Student: How does a nanobody grip a site where oily side chains sit among acidic ones? The target is a PqqD family protein from a Deltaproteobacteria bacterium.

Target sequence: MRDPPERRNPVKQECERFSPDTIVQATPGKTFSAVEDEVVILDLEKGTYFALDEVGRFVWERLQAPKGVEELEAAILETYEVEPDVCRNDLLELLADLDRQGLIEIVE

Starting nanobody: QVQLVESGGALVQPGGSLRLSCAASGFISNPKAERWYRQAPGKEREWVAGMRSEDGATSYEDSVKGRFTISRDDARNTVYLQMNSLKPEDTAVYYCNVKASISYWGQGTQVTVSS

Predicted complex (target, then binder):
Amino acid sequence: MRDPPERRNPVKQECERFSPDTIVQATPGKTFSAVEDEVVILDLEKGTYFALDEVGRFVWERLQAPKGVEELEAAILETYEVEPDVCRNDLLELLADLDRQGLIEIVE
Amino acid sequence: QVQLVESGGALVQPGGSLRLSCAASGFISNPKAERWYRQAPGKEREWVAGMRSEDGATSYEDSVKGRFTISRDDARNTVYLQMNSLKPEDTAVYYCNVKASISYWGQGTQVTVSS
Repeated sequence: MRDPPERRNPVKQECERFSPDTIVQATPGKTFSAVEDEVVILDLEKGTYFALDEVGRFVWERLQAPKGVEELEAAILETYEVEPDVCRNDLLELLADLDRQGLIEIVE
Repeated sequence: QVQLVESGGALVQPGGSLRLSCAASGFISNPKAERWYRQAPGKEREWVAGMRSEDGATSYEDSVKGRFTISRDDARNTVYLQMNSLKPEDTAVYYCNVKASISYWGQGTQVTVSS
């Protein structure tokens, strides 16, 4: 029995903007607060907020300065027990989502 | 940019029913879960109901089991909470939450159950 053909989803297409050498940073001026292991990021203009879990908070805190994608991946693997392929896929999904929400930007 | 907007909160008598809606403006990539929370005056926000996005599996806090039903309409990009047999203890602001790589929250809708 043959599986359906694998298709690229929109997240994977947007992840192509993030090569290992790509430098990203958090968009300046966002308000955020740590709550337990998570971080809450507030959109003051709309009165809504975003939350990131523990690993997402780890990434967000490092993105308060420009960071390479490969550098972020390595930091996650040193800190958490995750499989390298899972780490890369989850990181790229996170970066794509943050980018779509205007919470990060590519530097240069 | 994604924004969640809850609606359907109202004042109802005990034993009544309400249907809350949570509409997402914009695309949420690869959602993992859709949830409802509530916060009564002077209390911590508490989880009420959840649905796993992958297969639609639902779960409920004990005090609402059998009375509340979470559901989703993908065509309308909307999550619902059907609330039946409402009690004064259900009085709270109800919040919608969609978990993906980012967790998205709405501003809440007020439900008041009073005789």

Tutor: It must cover the nonpolar patch while accommodating nearby charges. Initially, CDR3 lies against target Phe50, Leu52 and Leu98, between a strand and a helix carrying Glu93 and Asp97. Numbering is sequential along each chain, not an antibody scheme. Every structure, gain, loss and tie here is a computational estimate, not a measurement.

Student: What does Phe27Trp do in the binder's CDR1?

Tutor: The mutant ranks lower than the starting design, our reference. Phenylalanine only grazes target Arg100, and with tryptophan the model finds no reliable pose, so contacts cannot explain the drop.

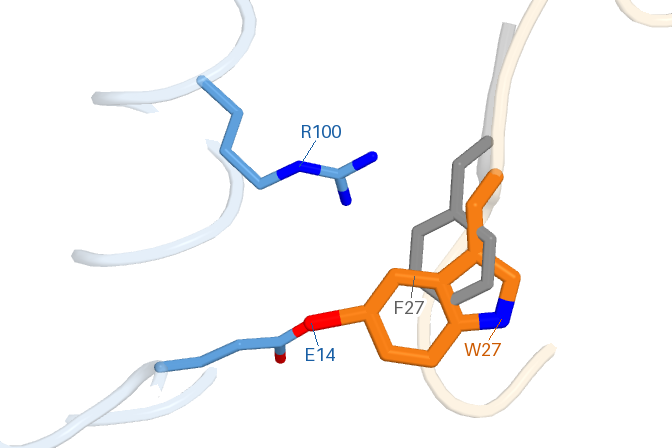
Phe27Trp near target Glu14 and Arg100, with the old side chain gray, the new one orange and target residues blue. These views use one predicted model apiece and draw its polar contacts as dashes; the text counts only contacts that most of the models share.

Student: And Ser103Ile, in CDR3?

Tutor: It ranks far higher and becomes the reference. Both residues pack against target Ala51 and share a backbone hydrogen bond with it, but isoleucine also reaches target Leu52 and Asp53. Its branched, nonpolar side chain probably covers more surface while suiting a strand-like backbone.

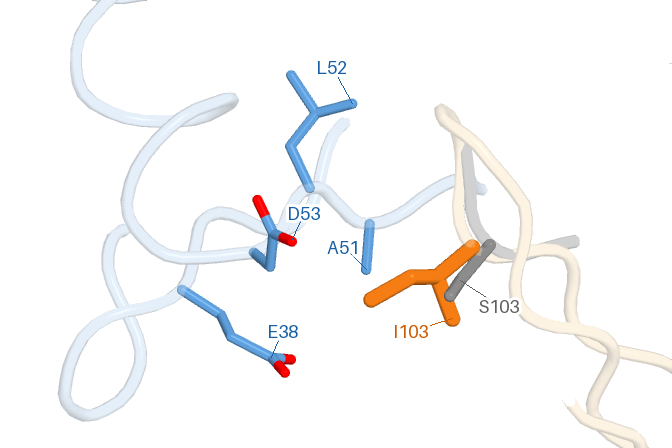
Ser103Ile beside target Ala51, Leu52 and Asp53.

Student: What about Ser29Lys and Asn30Arg in CDR1, with Tyr104Thr in CDR3?

Tutor: That mutant is far less likely to bind, by the model. In the reference, Ser29 skims the target helix, Asn30 hydrogen-bonds to target Glu93, and Tyr104 rests on target Phe50 and Gln101. No dependable pose remains. Losing the aromatic ring may matter, but the three effects cannot be separated.

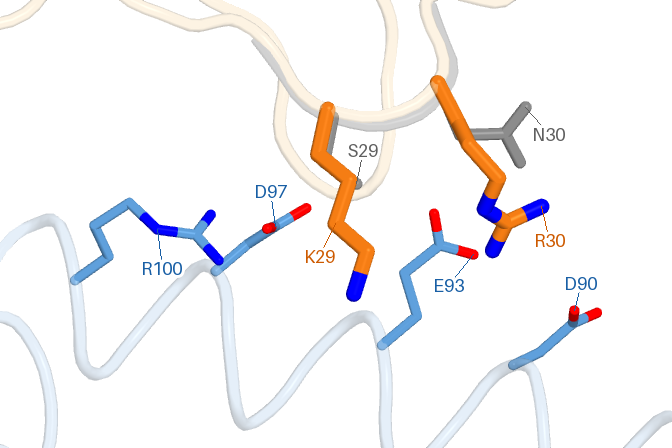
Ser29Lys and Asn30Arg overlaid on the earlier pose, near target Glu93, Asp97 and Arg100.

Student: Suppose the only substitution is Ser29Asn?

Tutor: This ranks higher and is carried forward. Serine hardly meets the target, whereas asparagine packs against its Val11 and hydrogen-bonds to its Glu93. The longer amide seems to bridge the gap.

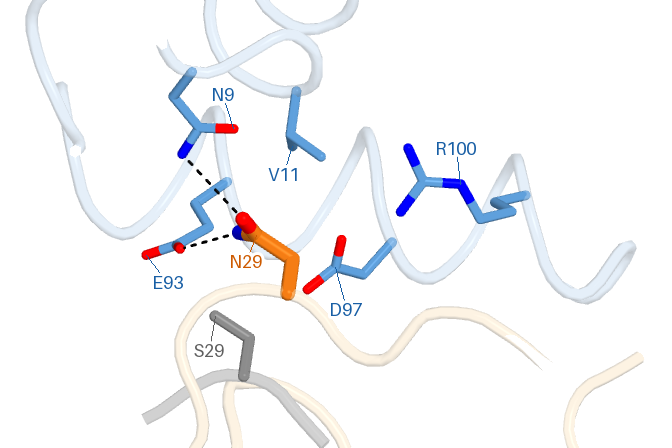
Ser29Asn near target Val11, Glu93 and Asp97.

Student: How does Ser101Asp fare in CDR3?

Tutor: It ranks far lower. Serine sits against target Leu94 and Asp97, while aspartate puts a negative charge near target Glu93 and Asp97. Repulsion is the likely cause, and binder Asn29 and Asn30 both lose their hydrogen bonds to Glu93.

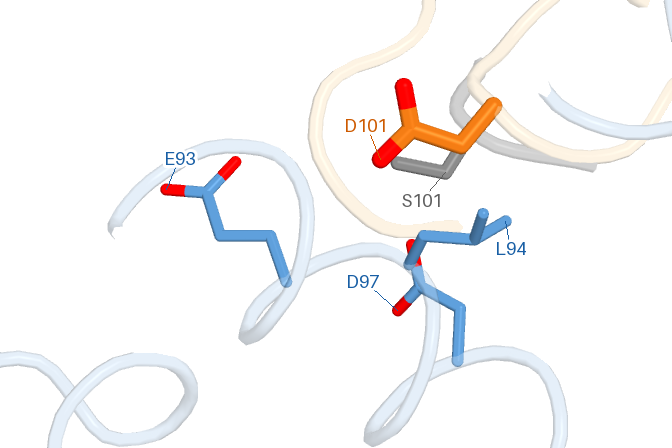
Ser101Asp facing target Glu93, Leu94 and Asp97.

Student: And next door, Ile102Leu?

Tutor: By the model, binding is far less likely. Both isomers touch target Phe50, Leu52, Asp97, Leu98 and Gln101, so the contacts leave this unexplained. Perhaps the pocket is sensitive to where the side chain branches.

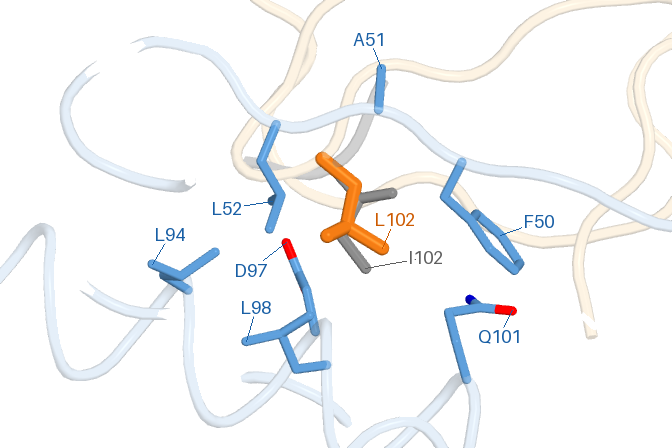
Ile102Leu among target Phe50, Leu52, Asp97, Leu98 and Gln101.

Student: What does Phe27Trp do in the current reference?

Tutor: The ranking is about the same, so phenylalanine stays. It now packs on target Val11 and Arg100, and tryptophan adds target Asp3 without evident benefit. The same substitution ranked lower earlier, so its effect appears to depend on the surrounding sequence.

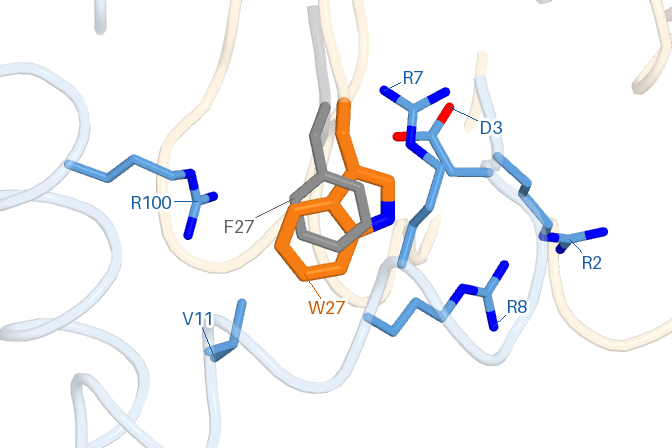
Phe27Trp near target Asp3, Val11 and Arg100.

Student: And Ser101Asn?

Tutor: It ranks level with the reference and is not kept. Asparagine retains the contact with target Leu94 and hydrogen-bonds to target Asp97. Binder Asn29 also gains a bond to Asp97, while Asn30 loses its bond to Glu93. Since asparagine resembles aspartate in size, charge was probably the earlier problem.

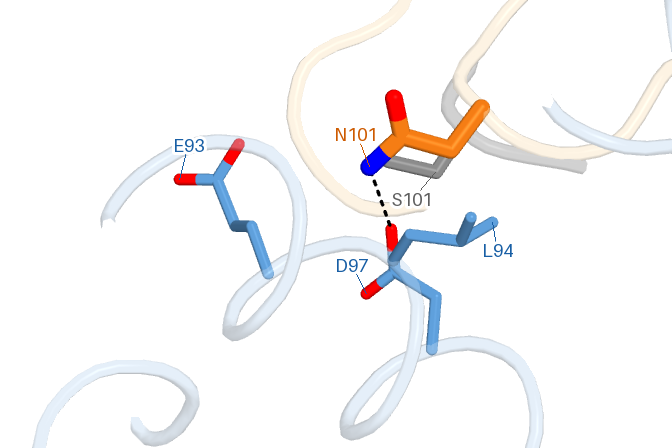
Ser101Asn beside target Glu93, Leu94 and Asp97.

Student: Where does Ile103Met land?

Tutor: It ranks lower. Methionine keeps isoleucine's contacts and extends to target Glu38, but binder Ile102 loses touch with target Gln101. A flexible, unbranched chain may brace the loop less well.

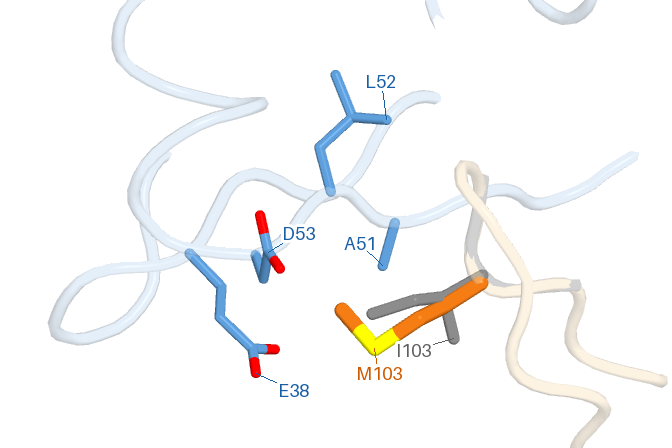
Ile103Met near target Glu38, Ala51, Leu52 and Asp53.

Student: What happens with Ile102Ser?

Tutor: The mutant is far less likely to bind, by the model, and has no trustworthy pose. A small polar group presumably cannot fill the space isoleucine occupies among target Phe50, Leu52 and Leu98.

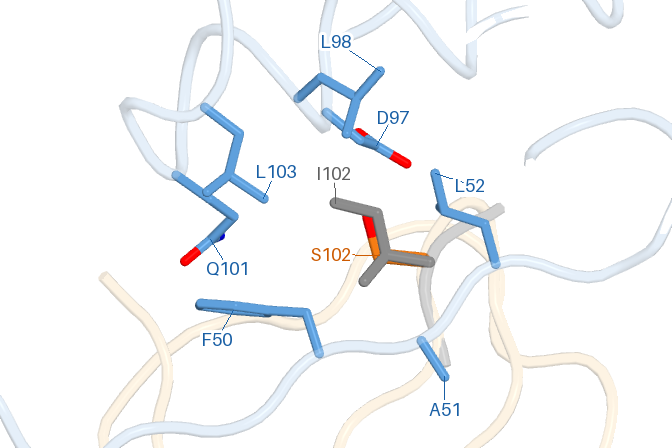
Ile102Ser overlaid on the earlier pose, near target Phe50, Leu52 and Leu98.

Student: And Lys99Glu, Ile102Leu and Tyr104Asp together in CDR3?

Tutor: They rank far lower, with no convincing pose. Lys99 only brushes target Asp53 in the reference, while Tyr104 covers target Phe50. Two added acids could suit this surface poorly, but Ile102Leu is already costly alone, so their share is unknown.

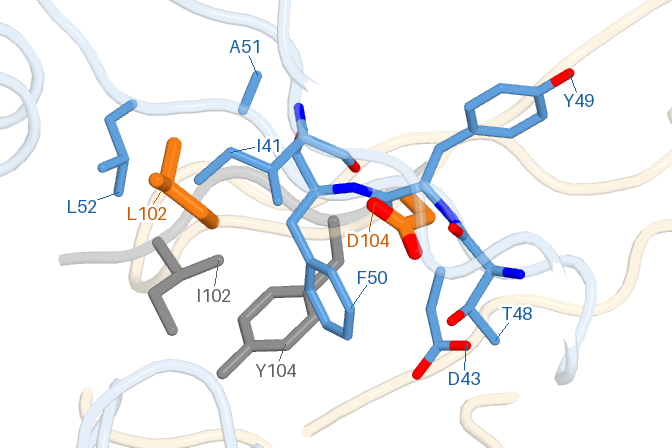
Ile102Leu and Tyr104Asp overlaid on the earlier pose, near target Asp43, Phe50 and Leu52.

Student: Back in CDR1, what about Asn30Tyr?

Tutor: That ranks far lower. The hydrogen bond to target Glu93 gives way to packing on target Arg8 and Glu93 and a bond to target Arg7's backbone. Binder Gln1 also loses target Asp43, Thr48 and Phe50, suggesting that the bulky ring disturbs how the nanobody sits.

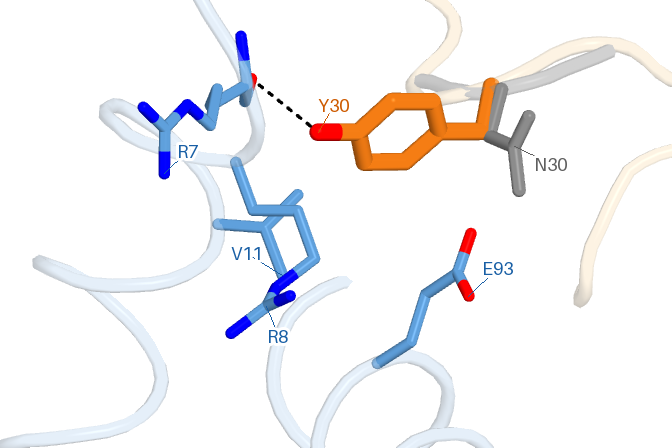
Asn30Tyr near target Arg7, Arg8 and Glu93.

Student: How do Phe27Tyr, Ser101Tyr and Ile103Thr do together?

Tutor: Binding becomes far less likely, by the model, and no pose is reliable. Tyr101 might crowd target Leu94 and Asp97, and Thr103 offers the target strand less nonpolar surface than isoleucine, but no single substitution can be blamed.

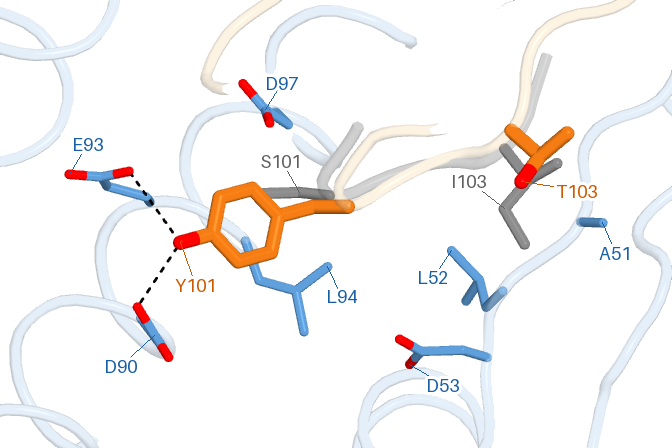
Ser101Tyr and Ile103Thr near target Ala51, Leu52, Leu94 and Asp97.

Student: And Phe27Pro, Asn29Asp and Ile103Phe?

Tutor: This mutant ranks far lower. Proline gives up the packing on target Val11 and Arg100. Asp29 loses the bond to target Glu93 and sits near the like-charged Asp97. Phe103 keeps the backbone bond to target Ala51 but misses Leu52. Each could contribute.

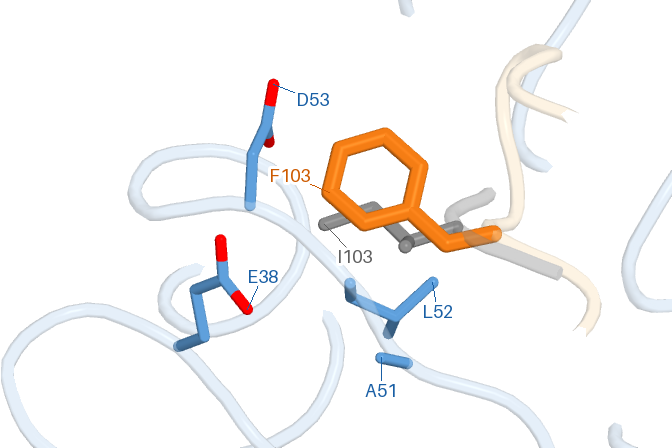
Ile103Phe beside target Ala51, Leu52 and Asp53.

Student: What about Phe27Trp, Asn29Arg and Ser101Asn?

Tutor: The combination ranks higher and becomes the reference. Trp27 adds packing on target Pro4 and a backbone hydrogen bond to target Arg100. Arg29 lies against target Val11 and Glu93 and forms a salt bridge with target Asp97, which also accepts a hydrogen bond from Asn101. The pose shifts, with binder Gln1 trading several contacts for a bond to target Lys46.

Student: Which substitution is responsible?

Tutor: Arg29 is plausible, since it complements the acidic helix and the other two were neutral separately. But it is never tried alone, so the credit belongs to the trio.

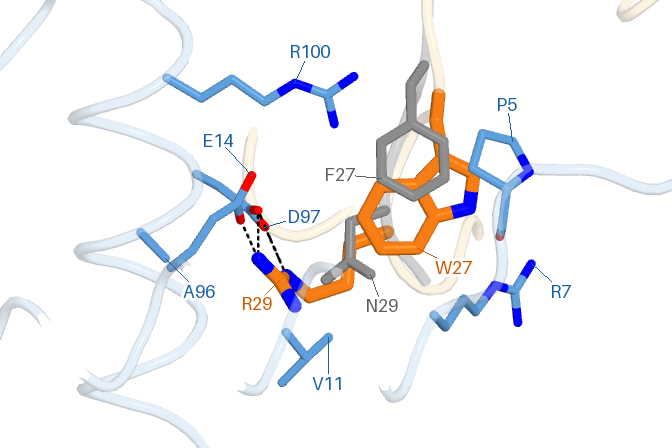
Asn29Arg and Phe27Trp near target Val11, Asp97 and Arg100.

Student: From there, what does Trp27Leu do?

Tutor: It ranks lower. The backbone bond to target Arg100 survives, but the packing on target Pro4, Val11 and Arg100 disappears. In this pose, a broad ring seems to cover them better.

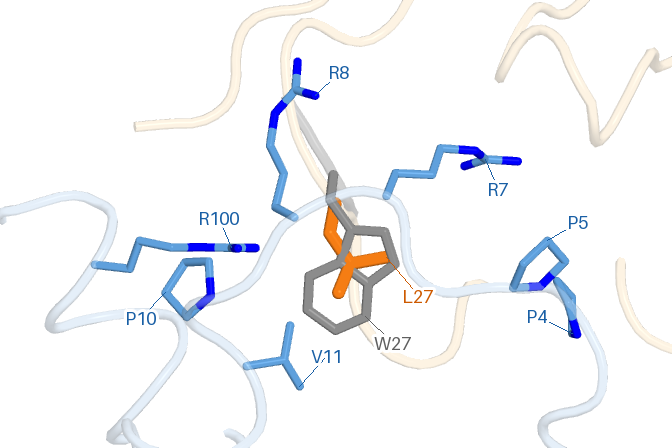
Trp27Leu near target Pro4, Val11 and Arg100.

Student: And its CDR1 neighbor, Ile28Tyr?

Tutor: By the model, this mutant is far less likely to bind. Neither residue touches the target consistently, though binder Asn101 loses its packing on target Leu94. The contacts explain little, and an indirect effect on loop shape is only a guess.

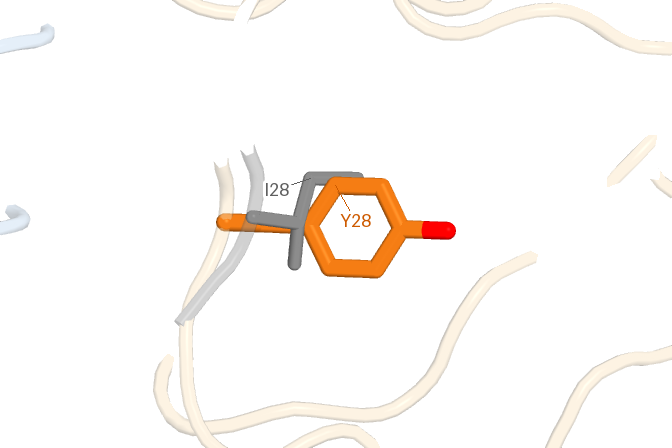
Ile28Tyr, with no target residue close enough to draw.

Student: What about Ile103Leu?

Tutor: It ranks far lower. Leucine keeps both contacts with target Ala51 and adds target Leu52, which isoleucine misses in this pose. Yet binder Ile102 loses target Gln101, as it does with methionine at 103. Branching next to the backbone may matter more than extra reach.

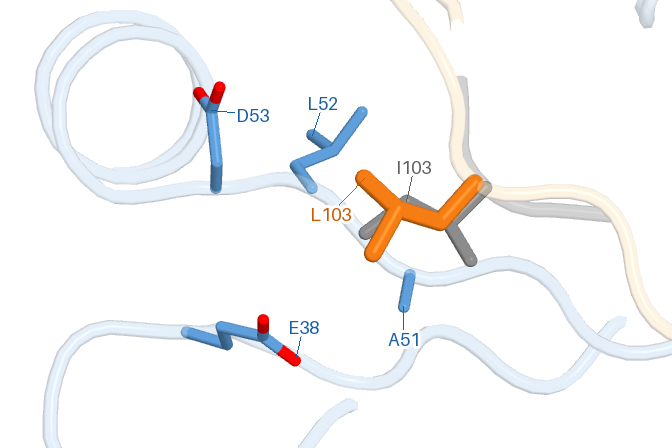
Ile103Leu beside target Ala51, Leu52 and Asp53.

Student: Which design is best overall?

Tutor: The one carrying Phe27Trp, Ser29Arg, Ser101Asn and Ser103Ile. It ranks far higher than the start, and its predicted interface is confident.

Final nanobody: QVQLVESGGALVQPGGSLRLSCAASGWIRNPKAERWYRQAPGKEREWVAGMRSEDGATSYEDSVKGRFTISRDDARNTVYLQMNSLKPEDTAVYYCNVKANIIYWGQGTQVTVSS

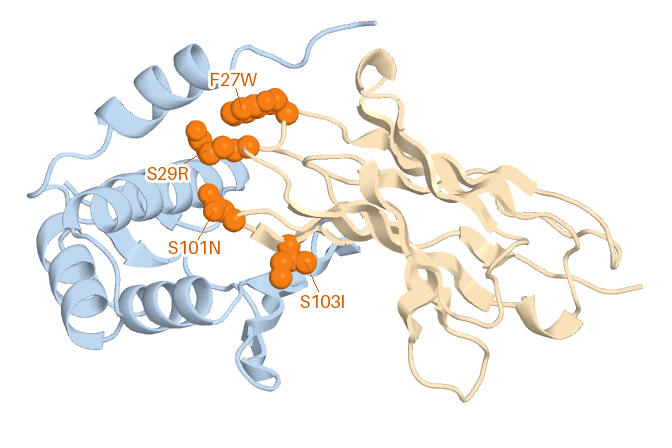
The final complex, with the target pale blue, the binder pale orange and side chains that differ from the start as orange spheres.

Student: So what does this target want from a binder?

Tutor: The predictions favor isoleucine at binder position 102, against target Phe50, Leu52 and Leu98, and another at 103, paired with target Ala51. Even leucine ranks far lower at either. Binder Tyr104 and Trp105 cover target Phe50 and Tyr49, though neither is tested alone.

Facing the acidic helix, they favor hydrogen-bond donors: asparagine at 29, or arginine alongside Trp27 and Asn101, and serine or asparagine at 101. In the final pose, position 27 suits a large aromatic against target Pro4, Val11 and Arg100. They argue against negative charge near target Glu93 and Asp97, tyrosine at binder positions 28 or 30, and a small polar residue at 102.